The target is a winged helix-turn-helix domain-containing protein from Bacillaceae.

Target sequence: MLVNETSTIPLSRIQFRLLHCLAVHNGRPVSKANLIKYAWGEEGFATKNALYVYINRLRQLVEKDVKRPKHILCLRKEGYILYPKH

Starting antibody Fv, numbered sequentially along each chain: VH: QVQLVQSGAEVKKPGSSVKVSCKASGGTISNLDIGWVRQAPGQGLEWVGSVFPLLGTTNYARKFQGRVTITADKSSNIAYMELTSLRFEDTAVYYCARQLMRNVLGIPLPNLGGMDVWGQGTTVTVSS VL: QSALTQPPSASGSPGQSVTISCTGTYNNIGGGLYVSWYQQHAGKVPKLMIFENNKRPSGVPDRFSGSKSGNTASLTVSGLQAEDEADYYCSSYNFQSERSVFGGGTKLTVL

This is the structural model for those sequences.
């Protein structure tokens, strides 16, 4: 339920869980496997490609330049990390 | 400074309904994450549910699903909890409380902290 | 679905330290989730003592501290005083159920 322009934007349930997982880890990396488990739950499944799609959707909401992200970064062999403000 | 003031005590018969109000001051209800907690006499705290008006979502404890409705009215700055089909075991003090949120990259994330501002409680007695 | 387990009672003498445990599961405590602690004196509304596992709200004395290891959170009250006699509750969020949950409570007695 993305709302255009200046309004508050509701996240999809998966986007919410991904951002929440990254935020509660307080700037520590979260593995792709753990992000998938956290966001899709025990009964859900997702590929790493599905995770990538949802991470990019989050970046479109929060990054000034999606091609050069500053907040949601992928760290090789470690997964994703959130830098909420700098 | 946010304050929450609740409606007065209620005495209800089994099978009826109760609607408890929680008026916010010092803040706008649509920006608050409001949780509801009850405490039966001599018992512990029990989470009932919550409303996040900013995100347009509500959540209810499984035990109350189908009997509880939690809403927020932006114009009056009041949150409501309605419990239907009352039973004797619903006799309790009902609290509203602000749940802490974190704004992460402009997105409010609920339930990341605790309940820091509490209403004074509303005693609901279910009696024949 | 998930329950938080607290001992029903705890006690200590003035000046001593008491630790109250709160045990859950990976989905509420062990998975990086935040734990909060509440103090409730008889007949009073609950008061937030600890949030985000180990942070104190303004006005809460530093003798109240929180920690978390694995699936267990702990509230430690050091320098125990008579006014610390109260009921203490832990709480956490469960992402699987998208619901908050409280522990059963611990009655702290100051001897």
């Amino acid at each position: 339920m993305l709302v255009n322009e200046t309004s508050t934007i509701p996240l999809s349930r998966i986007q919410f869980r991904l951002l929440h997982c990254l935020a509660v880890h307080n700037g520590r990396p979260v593995s792709k496997a753990n992000l998938i488990k956290y966001a899709w739950g025990e009964e859900g499944f997702a590929t790493k490609n599905a995770l990538y799609v949802y991470i990019n959707r989050l970046r479109q909401l929060v990054e000034k330049d999606v091609k050069r992200p500053k907040h949601i970064l992928c760290l090789r062999k470690e997964g994703y990390i959130l830098y909420p403000k700098h | 400074q946010v304050q929450l003031v609740q409606s007065g005590a209620e005495v209800k018969k089994p099978g009826s309904s109760v609607k408890v109000s929680c008026k916010a001051s010092g803040g706008t209800i649509s920006n608050l994450d409001i949780g509801w907690v009850r405490q039966a006499p001599g018992q512990g705290l029990e989470w009932v549910g919550s409303v996040f008006p900013l995100l347009g979502t509500t959540n209810y404890a499984r035990k109350f699903q189908g009997r509880v409705t939690i809403t927020a009215d932006k114009s009056s700055n009041i949150a409501y909890m309605e419990l239907t089909s009352l039973r004797f075991e619903d006799t309790a003090v009902y609290y509203c409380a602000r749940q802490l949120m974190r704004n992460v990259l402009g997105i409010p994330l609920p339930n990341l902290g605790g309940m820091d501002v509490w209403g004074q409680g509303t005693t609901v007695t279910v009696s024949s | 679905q998930s329950a938080l387990t607290q001992p029903p009672s705890a006690s200590g003498s003035p000046g001593q330290s008491v630790t109250i445990s709160c045990t859950g599961t990976y989905n509420n405590i062990g998975g990086g989730l935040y734990v909060s602690w509440y103090q409730q004196h008889a007949g009073k509304v609950p008061k937030l003592m600890i949030f985000e596992n180990n942070k104190r709200p303004s006005g809460v004395p530093d003798r109240f501290s929180g920690s978390k290891s694995g699936n267990t959170a702990s509230l430690t009250v050091s320098g125990l005083q008579a006014e610390d006699e109260a009921d203490y509750y832990c709480s956490s969020y469960n992402f699987q159920s998208e619901r908050s949950v409280f522990g059963g409570g611990t009655k702290l007695t100051v001897l």

Every structure here is a computed model, and every effect on binding is predicted from those models rather than measured.

## Candidate 1: VH 107 and VL 31

With tyrosine in place of VH Ile107 and aspartate in place of VL Gly31, the design ranks better than the start. In CDR-H3, the tyrosine keeps isoleucine's contacts with target Leu11 and Leu19, reaches Leu2, Val3 and Asn4, and hydrogen-bonds to the Ile9 backbone. The aspartate finds no lasting partner, so the tyrosine is the likelier contributor. Both replacements go into the current lead.

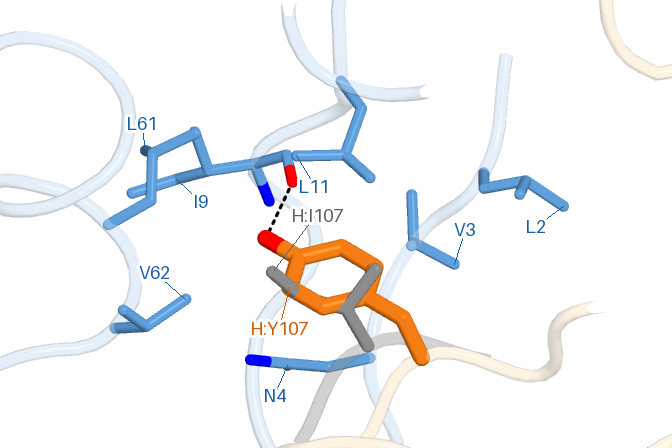
Tyrosine in place of VH Ile107 near target Leu2, Ile9 and Leu11, with the old side chain gray, the new one orange and target residues blue. These views use one predicted model apiece and draw its polar contacts as dashes; a bond that most other predictions lack is treated as absent in the text.

## Candidate 2: VH 55 and 106

Isoleucine in place of VH Leu55, with alanine in place of VH Gly106, ranks worse than the current lead. Isoleucine holds target Phe16 but lets go of Met1, while alanine loses glycine's backbone hydrogen bond to target Glu5. Glycine allows backbone shapes that other residues resist, which may matter in this loop.

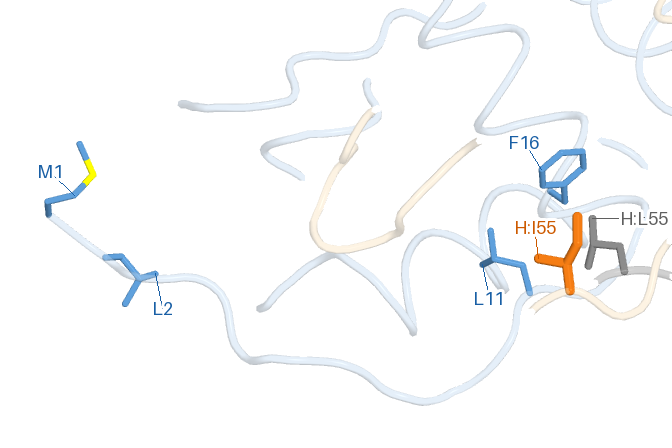
Isoleucine in place of VH Leu55, beside target Met1 and Phe16.

## Candidate 3: VH 107 and 108

This candidate puts phenylalanine in place of VH Tyr107 and valine in place of VH Pro108, and ranks far worse. Without its hydroxyl, the ring cannot hydrogen-bond to target Ile9, and it also leaves Leu11 and Leu19. Valine gains a backbone hydrogen bond to target Val3, but VH Leu55 loses target Phe16, suggesting a wider rearrangement.

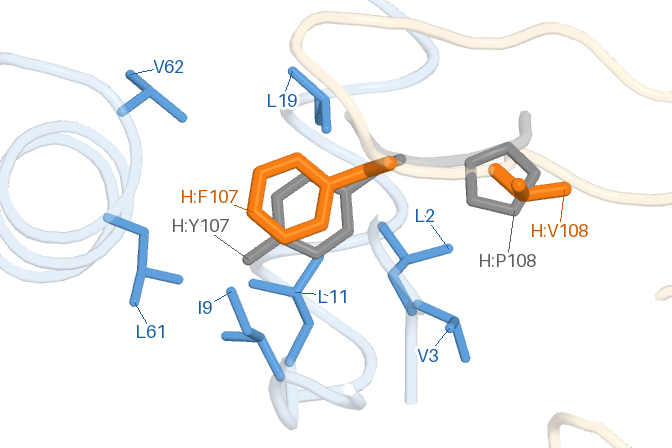
Phenylalanine in place of VH Tyr107 and valine in place of VH Pro108, among target Leu2, Val3, Ile9 and Val62.

## Candidate 4: VH 107 and VL 98

Phenylalanine in place of VH Tyr107, now with serine in place of VL Glu98, ranks worse. This time the ring stays against target Leu11 and Leu19, but the Ile9 hydrogen bond is again missing. Serine gives up glutamate's salt bridges to target Arg13 and Arg17. Either polar loss could explain the drop.

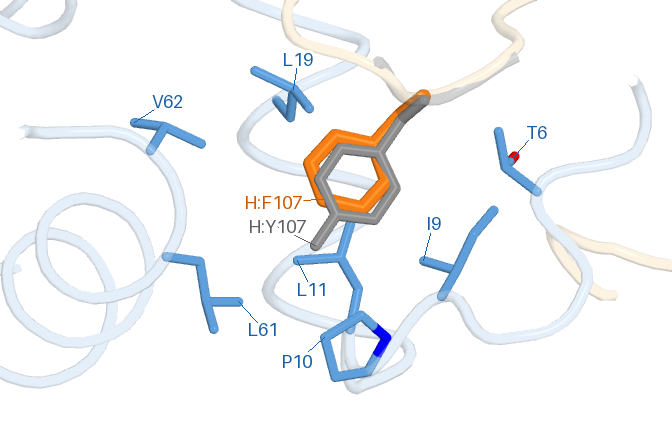
Phenylalanine in place of VH Tyr107, near target Ile9, Leu11 and Leu19.

## Candidate 5: valines at VH 55 and 106

With valine in place of both VH Leu55 and VH Gly106, the design ranks far worse. VH Val55 retains target Phe16 but not Met1, and VH Val106 trades the hydrogen bond to target Glu5 for contact with Thr8. Neighboring VH Tyr107 loses target Val3 and Asn4, so a branched residue at 106 may distort the loop.

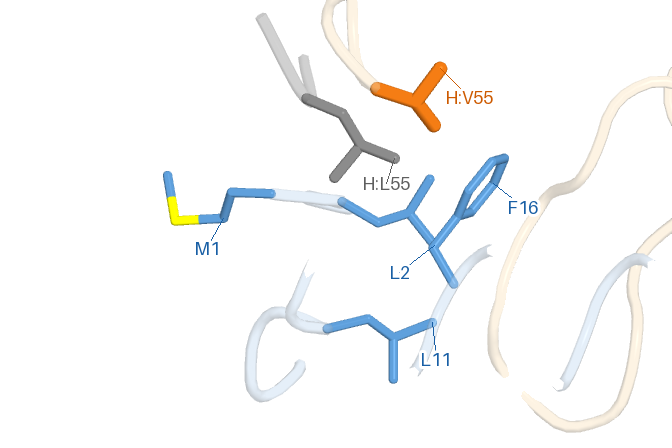
Valine in place of VH Leu55, with target Met1 and Phe16.

## Candidate 6: VH 104 and VL 55

Alanine in place of VH Val104 and isoleucine in place of VL Lys55 together rank worse. Valine spans target Leu19 and Ala23, whereas the smaller alanine reaches only Leu19. Neither residue at VL 55 engages the target consistently, which points to thinner hydrophobic packing as the probable cost.

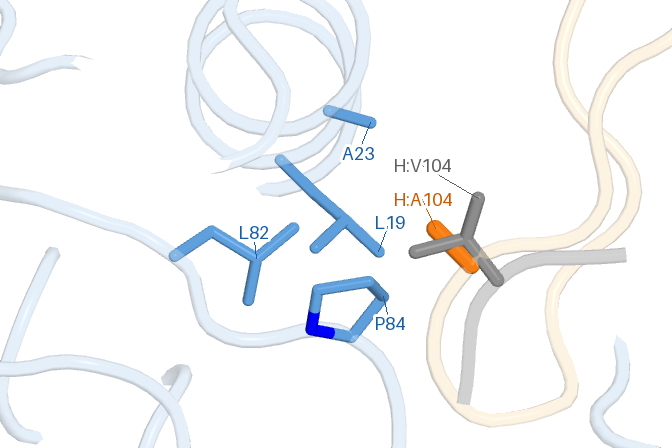
Alanine in place of VH Val104, by target Leu19 and Ala23.

## Candidate 7: VH 55 and 109

Phenylalanine goes in place of VH Leu55 and tyrosine in place of VH Leu109, and the result ranks far worse. Both leucines lie against target Phe16, with VH Leu109 also meeting target Leu19 and His20. The rings may crowd this patch, but the modelled complex is too uncertain to show their contacts.

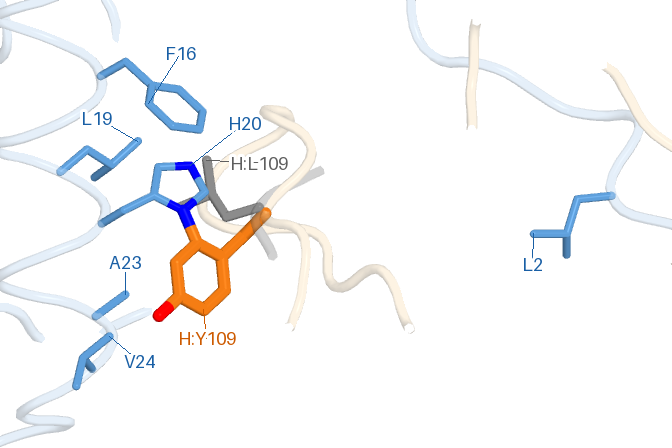
Tyrosine in place of VH Leu109, with target Phe16, Leu19 and His20.

## Candidate 8: VH 104, VL 95 and 96

The combination of isoleucine in place of VH Val104, tyrosine in place of VL Phe95 and leucine in place of VL Gln96 ranks worse. The tyrosine adds target His20 and Val24, and the leucine settles against target Tyr38. However, the isoleucine exchanges target Leu19 for Pro84, and VH loses contacts with target Leu2 and Glu5. The VH losses may outweigh the VL gains.

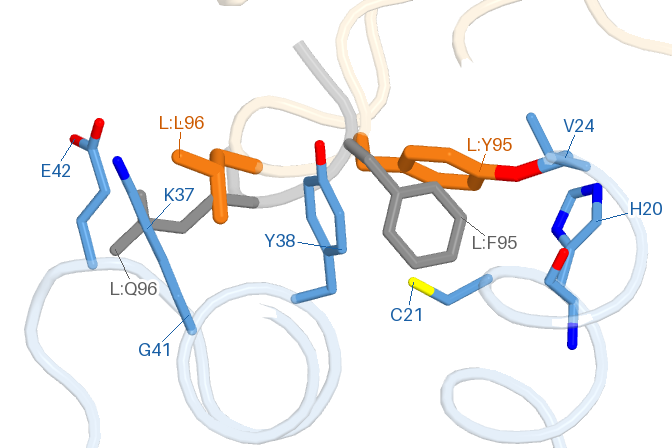
Tyrosine in place of VL Phe95 and leucine in place of VL Gln96, around target His20, Cys21, Val24 and Tyr38.

## Candidate 9: VH 54 and 109

Tyrosine in place of VH Leu54, paired with glutamate in place of VH Leu109, ranks far worse. In the current lead, VH Leu54 touches target Met1 and Leu2, while VH Leu109 covers target Phe16, Leu19 and His20. No reliable arrangement emerges for the new complex, though burying a charge on that largely hydrophobic patch would plausibly be costly.

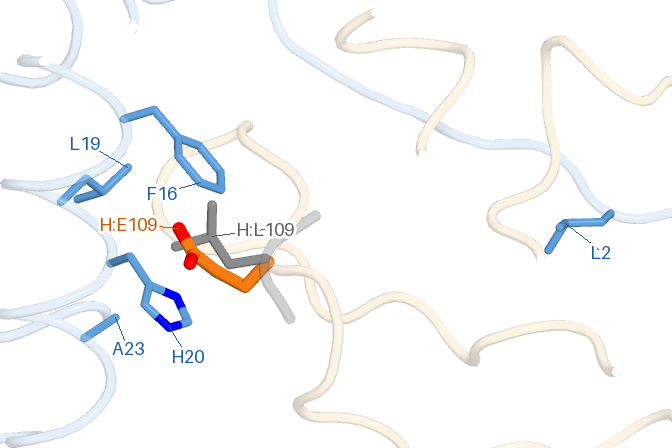
Glutamate in place of VH Leu109, with target Phe16, Leu19 and His20.

## Candidate 10: VH 54 and 110

With phenylalanine in place of VH Leu54 and alanine in place of VH Pro110, the candidate ranks worse. Position 54 shifts from target Met1 and Leu2 to Thr6. Proline rests against target Phe16 and His20, its backbone hydrogen-bonding to the latter, while alanine only grazes His20. Proline's rigidity may be what positions that backbone.

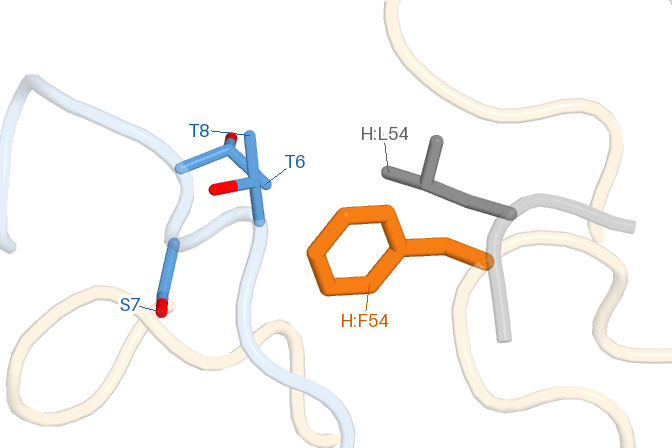
Phenylalanine in place of VH Leu54 near target Thr6, Ser7 and Thr8, with the old binder laid onto the new pose.

## Candidate 11: VH 106 and VL 96

Valine in place of VH Gly106 and arginine in place of VL Gln96 rank far worse as a pair. Arginine engages target Arg17 and Tyr38, which glutamine only brushes. Valine touches target Asn4 but loses the Glu5 hydrogen bond. Both candidates carrying this valine fall steeply, making it the main suspect, although it is never tested alone.

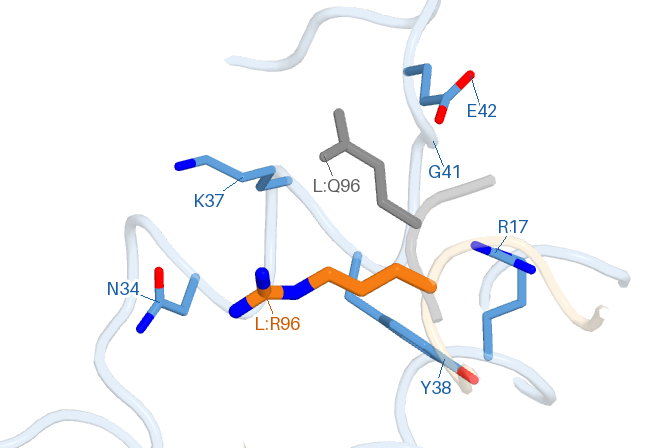
Arginine in place of VL Gln96, near target Arg17 and Tyr38.

## Candidate 12: VH 109 and 112, VL 33

Here methionine in place of VH Leu109 joins histidine in place of VH Leu112 and methionine in place of VL Leu33. The design ranks better and becomes the current lead.

Flexible and nonpolar, VH Met109 preserves leucine's contacts with target Phe16, Leu19 and His20. VH His112 adds a hydrogen bond to target His20. VL Met33 reaches target Val24 and His25, where leucine had no regular partner, and VL Tyr34 gains a hydrogen bond to target Asn26. These gains apparently outweigh losing the bond between VH Gly106 and target Glu5.

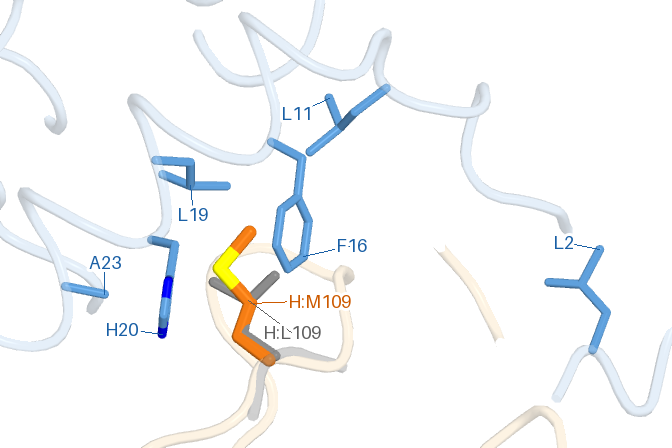
Methionine in place of VH Leu109, beside target Phe16, Leu19 and His20.

## Candidate 13: VH 112 and VL 33

Putting leucine back in place of VH His112, with asparagine in place of VL Met33, ranks worse. Leucine touches target Val24 and cannot make histidine's hydrogen bond to His20. Asparagine drops methionine's contacts, and VL Tyr34 loses target Asn26. Since VH Met109 stays, at least one of VH His112 and VL Met33 appears to contribute.

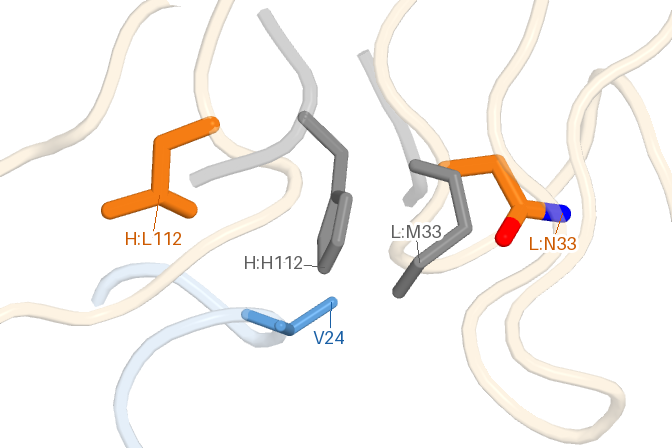
Leucine in place of VH His112 and asparagine in place of VL Met33 near target Val24, with the old binder laid onto the new pose.

## Candidate 14: VH 105, VL 30 and 98

A design with tyrosine in place of VH Leu105, aspartate in place of VL Gly30 and tryptophan in place of VL Glu98 ranks worse. The tyrosine keeps target Val62 and His71, hydrogen-bonds to His71, and trades Pro84 for Leu82 and His86. Tryptophan reaches target Trp40 and Gly41 but sacrifices the Arg17 salt bridge, while VL 30 remains unengaged. Hydrogen bonds to target His20 and Asn26 also disappear, so the added bulk may disturb interactions elsewhere.

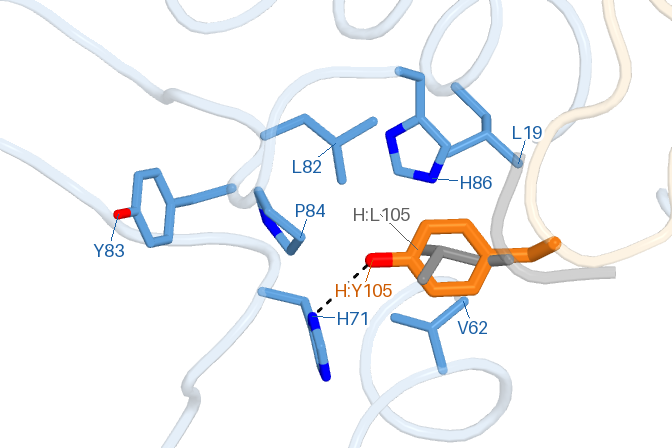
Tyrosine in place of VH Leu105, among target Val62, His71, Leu82 and His86.

## Candidate 15: VL 31 and 95

Glycine in place of VL Asp31, together with tyrosine in place of VL Phe95, ranks better and gives a new current lead. Glycine gives up a backbone hydrogen bond to target Arg28. Tyrosine keeps target Cys21, His25 and Tyr38 and adds a hydrogen bond to Asn34, while VL Tyr93 picks up target His20 and Val24. The same tyrosine lacks that bond in candidate 8, so its value may depend on its neighbors.

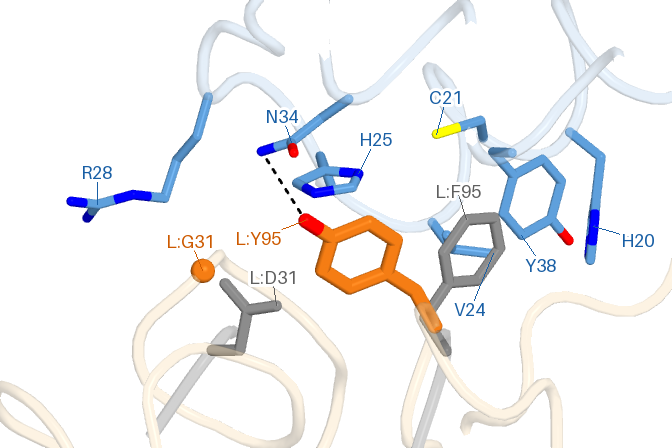
Tyrosine in place of VL Phe95 and glycine in place of VL Asp31, with target His25, Arg28, Asn34 and Tyr38.

## Candidate 16: VH 55 and VL 95

With arginine in place of VH Leu55 and serine in place of VL Tyr95, the design ranks better, and both pass into the current lead. Arginine leaves target Leu2 but still lies against Phe16, and it hydrogen-bonds to the backbones of Leu11 and Ser12. Its long stem and polar tip may explain why it fares differently from isoleucine, valine and phenylalanine. Serine exchanges the ring's contacts for a hydrogen bond to target His25, so either replacement could be responsible.

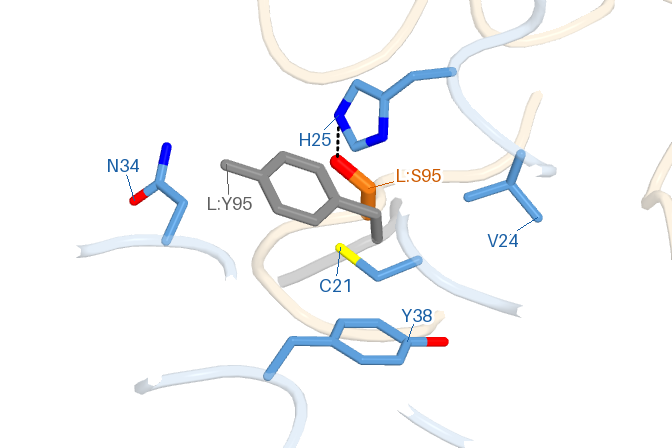
Serine in place of VL Tyr95, near target His25, Asn34 and Tyr38.

## Candidate 17: VH 107 and VL 93

Leucine in place of VH Tyr107 and lysine in place of VL Tyr93 produce a design that ranks far worse. In the current lead, VH Tyr107 hydrogen-bonds to target Ser7 and the Ile9 backbone, while VL Tyr93 touches target Val24 and hydrogen-bonds to Tyr38. Removing both rings probably strips away important anchors, though the new complex cannot be placed reliably enough to tell.

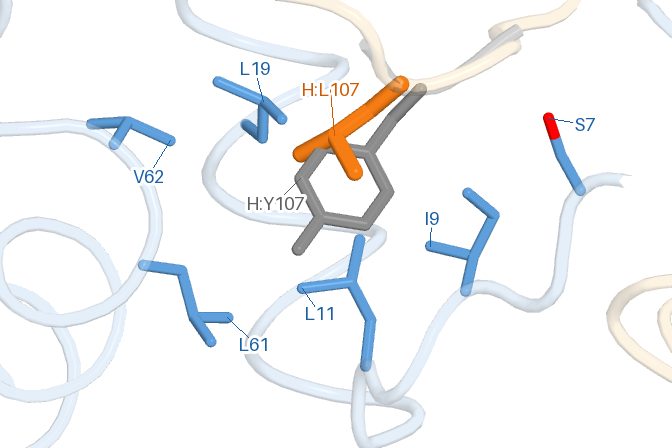
Leucine in place of VH Tyr107, with target Ser7, Ile9, Leu11 and Leu19.

## What this target wants

Candidate 16 is the best design overall. It ranks far better than the start, and its interface is predicted with confidence.

Final sequence: VH: QVQLVQSGAEVKKPGSSVKVSCKASGGTISNLDIGWVRQAPGQGLEWVGSVFPLRGTTNYARKFQGRVTITADKSSNIAYMELTSLRFEDTAVYYCARQLMRNVLGYPMPNHGGMDVWGQGTTVTVSS VL: QSALTQPPSASGSPGQSVTISCTGTYNNIGGGMYVSWYQQHAGKVPKLMIFENNKRPSGVPDRFSGSKSGNTASLTVSGLQAEDEADYYCSSYNSQSERSVFGGGTKLTVL

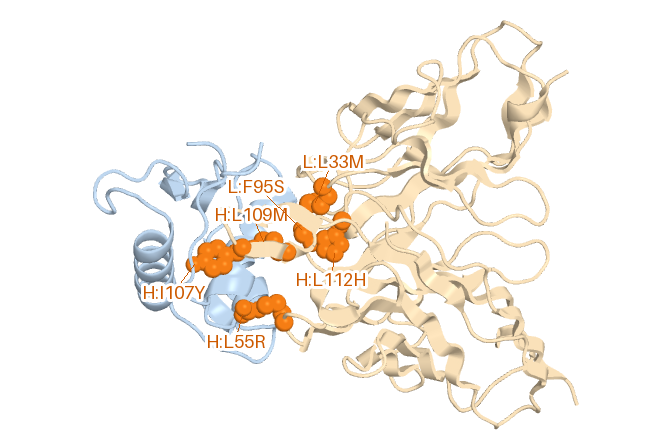
The final complex, with the target pale blue, the binder pale orange and side chains that differ from the start as orange spheres.

The retained replacements are VH Arg55, Tyr107, Met109 and His112, plus VL Met33 and Ser95. Each arrived alongside other changes, so their individual roles are inferred.

The predictions favor a hydrophobic CDR-H3: VH Val104 against target Leu19 and Ala23, VH Leu105 against target Val62, His71 and Pro84, and methionine or leucine at VH 109 over target Phe16, Leu19 and His20. Beside that core, they favor side chains that both pack and hydrogen-bond to the target's backbone, namely tyrosine at VH 107 and arginine at VH 55. VH Gly106 and Pro110 seem worth keeping for loop shape. The case for VH His112 is less clear, as it is not among the final design's main contacts.

On VL, the favored set is Met33 against target His25, Tyr34 and Tyr93 hydrogen-bonding to target Asn26 and Tyr38 respectively, a hydroxyl side chain at 95, and Glu98 paired with target Arg17.

The predictions argue against removing the hydroxyl at VH 107, adding a side chain at VH 106, putting a charge or ring at VH 109, or giving up the acid at VL 98. Extra contact from a larger residue does not appear to pay when it displaces these interactions.